Scientist: How can a small binder grip a helical surface where greasy side chains lie among amides and charges, covering the first without stranding the others away from water? The target is a phasin domain-containing protein from Cyanobacteriota.

Target: MNQGPETPQEQAPIQVSDRTDRLVEQNMPEATEQARAETKNLIETVTRKAQSEAQKAGELALDNYLEAIRRTRQEIESAELFDPDRIEQSFQLLQQDAQQNWESLVQEFNEFGDRLNEAARAAWDALTQPRSGS

Starting minibinder: SNLLENMTKEEREKPIEELEEIRLYLIGPLRMLKYEEKTGEGLSEEKKKRIKKLIKNREGNIKFIEERIKELQ

Colleague: The binder meets it with two helices and an N-terminal loop. All structures and outcomes here are computed predictions, and real binding may differ. Each trial edits the parent, the best design so far.

Scientist: Take N61M+E71A, in the second helix. N61 hydrogen-bonds to target N117, and E71 rests against target W124.

Colleague: The pair is predicted to diminish binding sharply, and no reliable pose emerges. Losing the amide's hydrogen bond may matter, but the edits aren't separated.

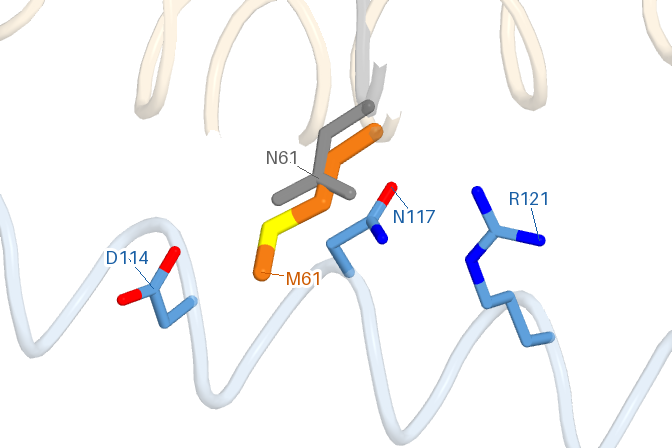
N61M overlaid on the parent's pose, with the old side chain gray, the new orange, and target D114, N117 and R121 blue. Only one of the repeated predictions is pictured each time, with dashes for its possible hydrogen bonds; some don't hold up in repeat predictions, and the text doesn't count them.

Scientist: What about L4T+E71M? In the loop, L4 touches target W124, L127 and T128, sharing W124 with E71.

Colleague: That is a poorer predicted binder, with uncertain placement. Threonine may cover the greasy patch less well, though E71M could also contribute.

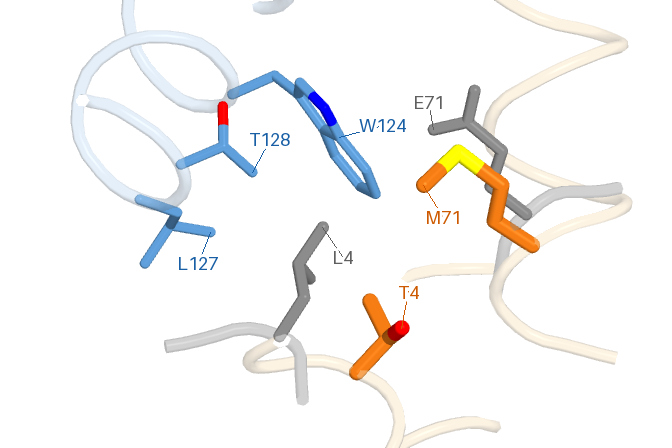
L4T+E71M beside target W124, L127 and T128.

Scientist: And F64M? That second-helix ring lies against target R121 and W124.

Colleague: It is predicted to bind far more weakly, without a dependable pose. A flexible thioether probably cannot replace a flat ring against arginine and tryptophan.

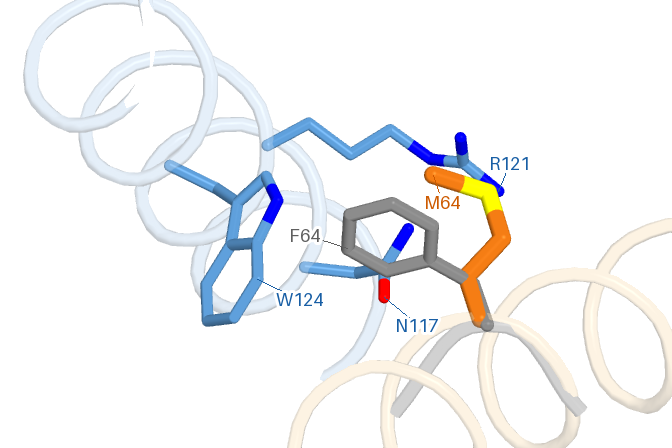
F64M overlaid on the parent's pose, near target N117, R121 and W124.

Scientist: Suppose it's L30V+F64M, also shortening a first-helix leucine that only grazes target N110.

Colleague: Predicted binding again falls far below the parent's, and the pose is unresolved. L30V evidently doesn't compensate for the missing ring.

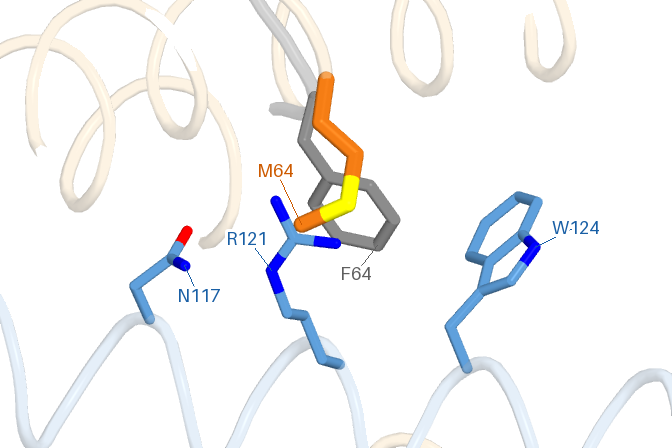
F64M from L30V+F64M, overlaid on the parent's pose near target N117, R121 and W124.

Scientist: In the first helix, L24 touches target Q55 and K56, and its backbone hydrogen-bonds to Q55. What does L24T do?

Colleague: It is predicted to be harmless but no gain, so the parent stays. T24 touches target S52 instead, and binder F64 loses target W124. This polar stretch seems not to require leucine.

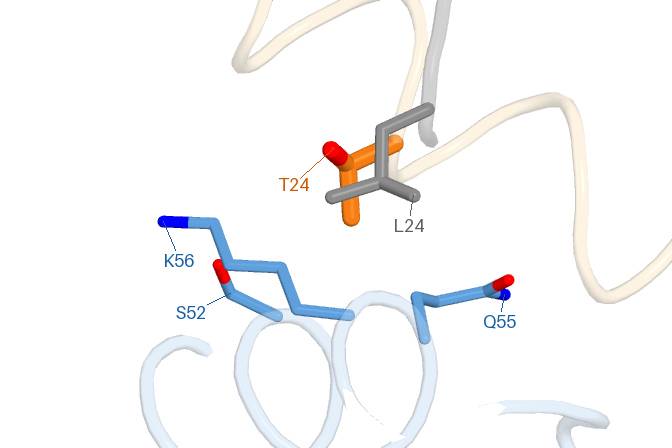
L24T beside target S52, Q55 and K56.

Scientist: How about F64W, changing the ring against target R121 and W124?

Colleague: That is predicted to boost binding, and it becomes the parent. W64 keeps both contacts and reaches target A120, suggesting that the broader indole covers this surface better. Elsewhere, binder L24 gains target S52, while binder M32 loses target W102.

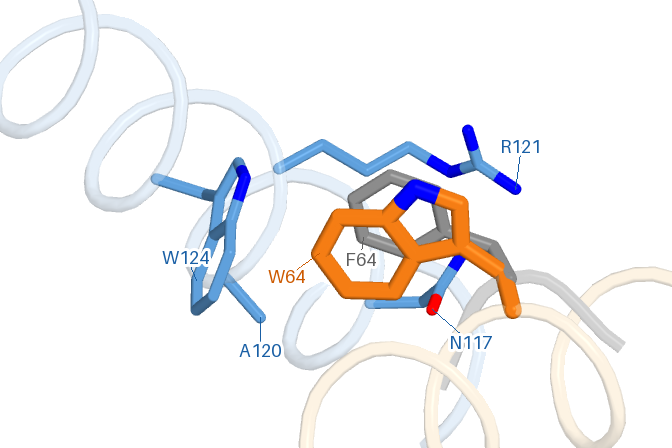
F64W with target N117, A120, R121 and W124.

Scientist: Consider L26F+R68Y. First-helix L26 sits over target G113, and second-helix R68 leans on target W124.

Colleague: Together they are predicted to be very harmful, leaving no trustworthy pose. Phenylalanine might crowd the close approach that glycine allows, but R68Y could equally be responsible.

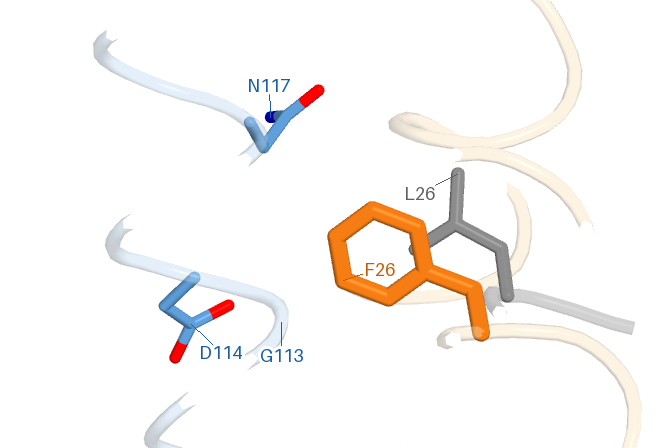
L26F near target G113, D114 and N117.

Scientist: What of M32I+R58I? First-helix M32 touches target L60 and V106. Second-helix R58 hydrogen-bonds to target N110, including its backbone, and forms a salt bridge with target D114.

Colleague: This variant is predicted to bind more weakly. I32 keeps both contacts, but I58 merely brushes N110, and binder N61 loses its hydrogen bond to target N117. The lost polar pairing is the likelier cause, though neither edit is isolated.

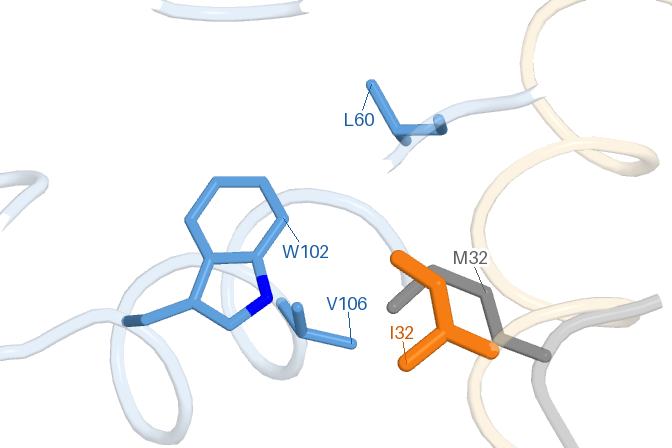
M32I near target L60, W102 and V106.

Scientist: And R58K, at that same contact with target N110 and D114?

Colleague: It is a far better predicted binder and is carried forward. K58 retains the salt bridge and the bond to N110's backbone, dropping the other hydrogen bond. Binder I22 gains target N117, and binder P29 loses target L60. Lysine's compact charged tip may fit more easily, but the contacts don't explain so large a gain.

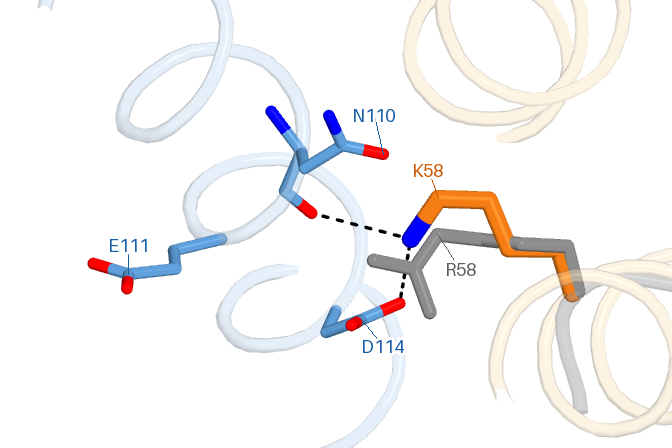
R58K with target N110, E111 and D114.

Scientist: L54, in the second helix, makes no consistent contact with the target. What happens with L54K?

Colleague: Predicted binding is essentially unchanged, and the parent stays. K54 only skims target Q107, so the position is probably peripheral.

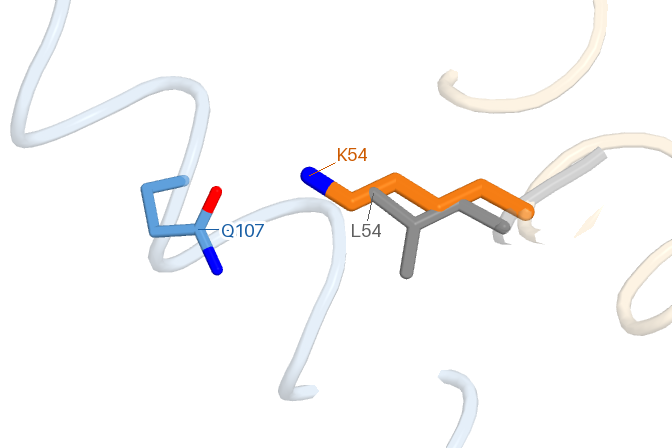
L54K near target Q107.

Scientist: Take I22T+Y25F, in the first helix. I22 touches target L116 and N117. Y25 lies against target R48, Q51, S52, F112 and L116, hydrogen-bonding to R48's backbone.

Colleague: The pair is predicted to be helpful and gives a new parent. T22 keeps its neighbors, and F25 keeps all but R48. Binder R31 gains a hydrogen bond to the backbone of target G58, while binder K58 loses its bond to target N110's backbone and binder W64 leaves target A120. The tyrosine hydroxyl seems dispensable, though neither edit alone can be credited.

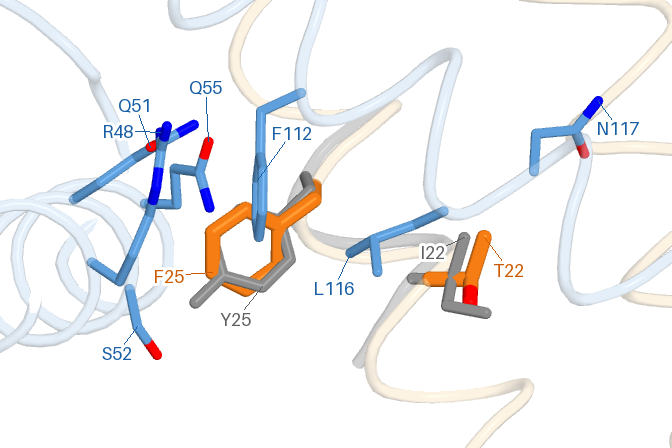
I22T+Y25F among target R48, Q51, S52, Q55, F112, L116 and N117.

Scientist: What about P29V? That first-helix proline rests on target N110.

Colleague: It is predicted to diminish binding greatly. V29 adds target F109, and other contacts appear, but binder T22 loses target N117 and binder L24 loses target S52 and K56. Proline may shape the helix so that its neighbors seat properly.

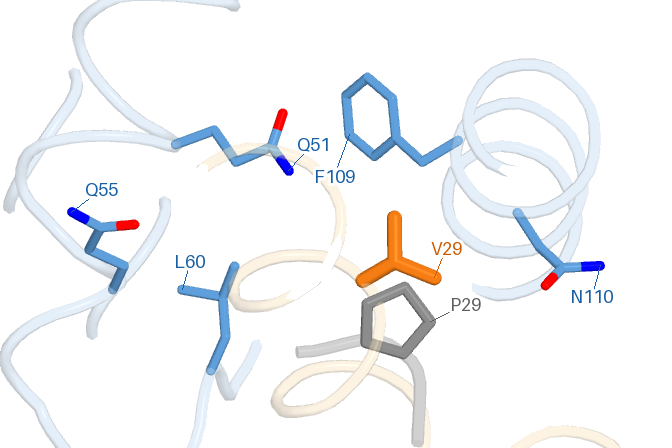
P29V with target Q51, Q55, L60, F109 and N110.

Scientist: And L26K, where the leucine now touches target G113 and N117?

Colleague: A much poorer predicted binder results. Yet K26 keeps both contacts and adds a salt bridge to target D114, so the contacts alone don't account for it. Partly burying a charge may cost more than the bridge repays, especially with binder K58 already serving D114.

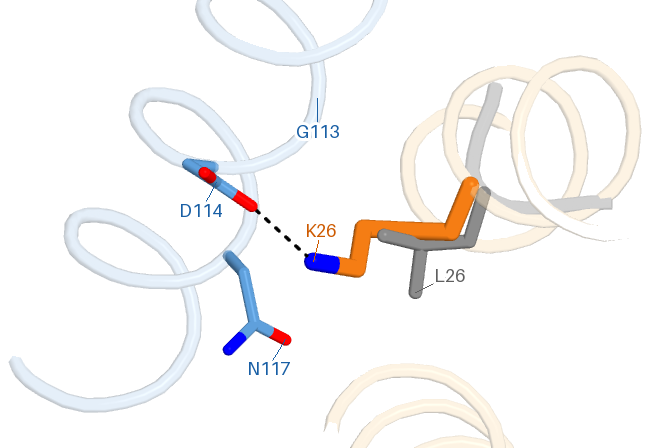
L26K beside target G113, D114 and N117.

Scientist: How does P29Q+N61Q fare? P29 touches target N110, while N61 now lies against target N117 and hydrogen-bonds to target R121.

Colleague: It is predicted to bind much more weakly. Q29 hydrogen-bonds to the backbone of target F109, and Q61 switches its bond to target D114. As with P29V, binder T22 loses target N117 and binder L24 loses target S52. That fits a shaping role for proline, although the longer amide at 61 may hurt too.

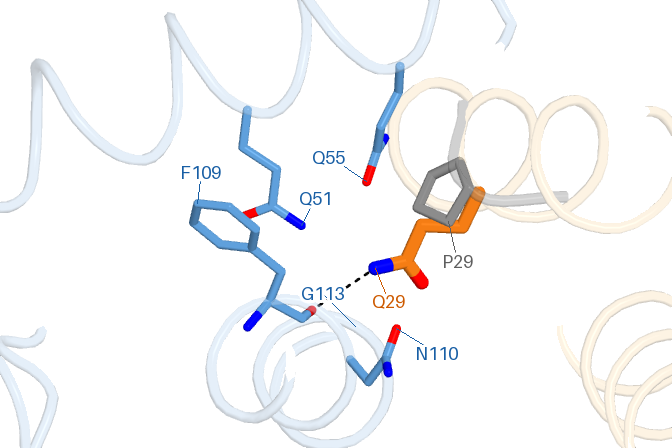
P29Q, with the parent overlaid on the new pose, near target Q51, Q55, F109, N110 and G113.

Scientist: What does W64F do in this parent, where the indole touches target R121 and W124?

Colleague: The reversal is predicted to be harmful. F64 touches the same residues, so tryptophan's advantage may lie in how broadly it covers them. Reaching target A120 can't be the whole explanation, since this parent lacks that contact.

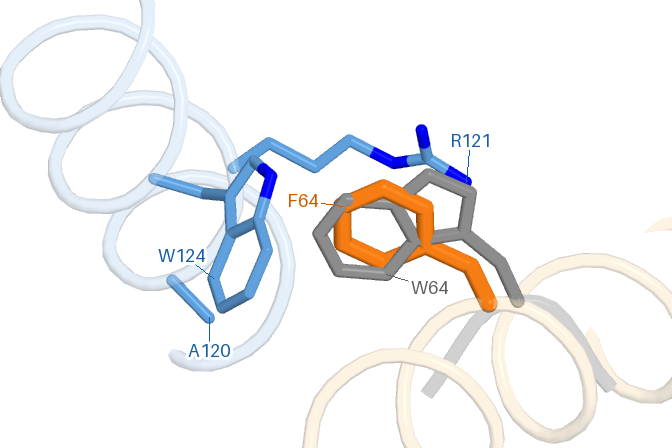
W64F beside target A120, R121 and W124.

Scientist: And L3V+F25V? Loop residue L3 touches target L127, and F25 lies among target Q51, S52, F112 and L116.

Colleague: That is a far poorer predicted binder. V3 shifts to target T128, while V25 keeps only F112 and L116, and binder L24 loses target S52. Valine probably can't span the ring's site, though the loop edit may share the blame.

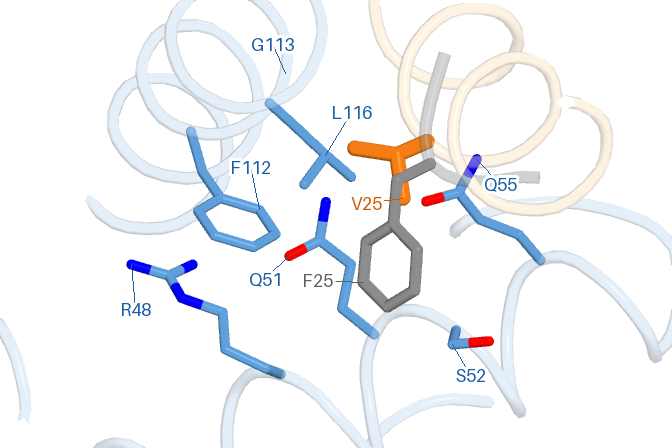
F25V among target R48, Q51, S52, Q55, F112, G113 and L116.

Scientist: Which design comes out best overall?

Colleague: The one carrying I22T+Y25F+R58K+F64W. It is predicted to bind far more tightly than the start, with a confidently modelled interface.

Its sequence: SNLLENMTKEEREKPIEELEETRLFLIGPLRMLKYEEKTGEGLSEEKKKRIKKLIKNKEGNIKWIEERIKELQ

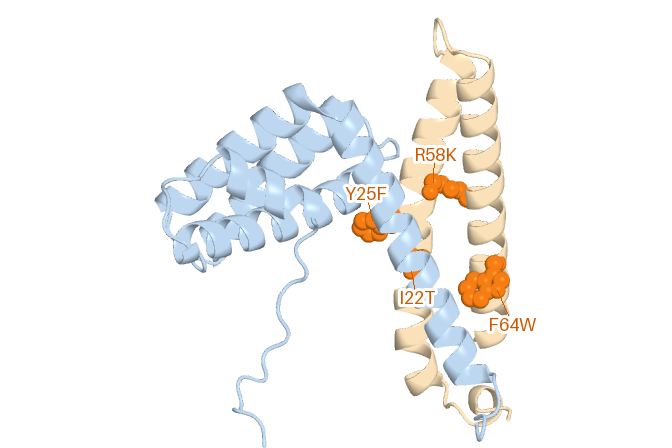
The final complex, with the target pale blue, the binder pale orange and the I22T+Y25F+R58K+F64W side chains as orange spheres.

Scientist: So what does this target want from a binder?

Colleague: The predictions favor aromatic packing combined with a well-placed charge. Single edits give the clearest preferences: tryptophan at binder position 64 against target R121 and W124, lysine at 58 for target N110 and D114, proline at 29 beside target N110, and leucine over lysine at 26 above target G113. Paired edits suggest, less firmly, phenylalanine at binder position 25 spanning target Q51, S52, F112 and L116, with threonine at 22, asparagine at 61 by target N117, and leucines at 3 and 4 over target L127 and W124.

Binder positions 24 and 54 tolerate the polar replacements tried. The predictions argue against removing the rings, replacing the proline, making 58 hydrophobic or putting a positive charge at 26, even when a new contact appears in exchange.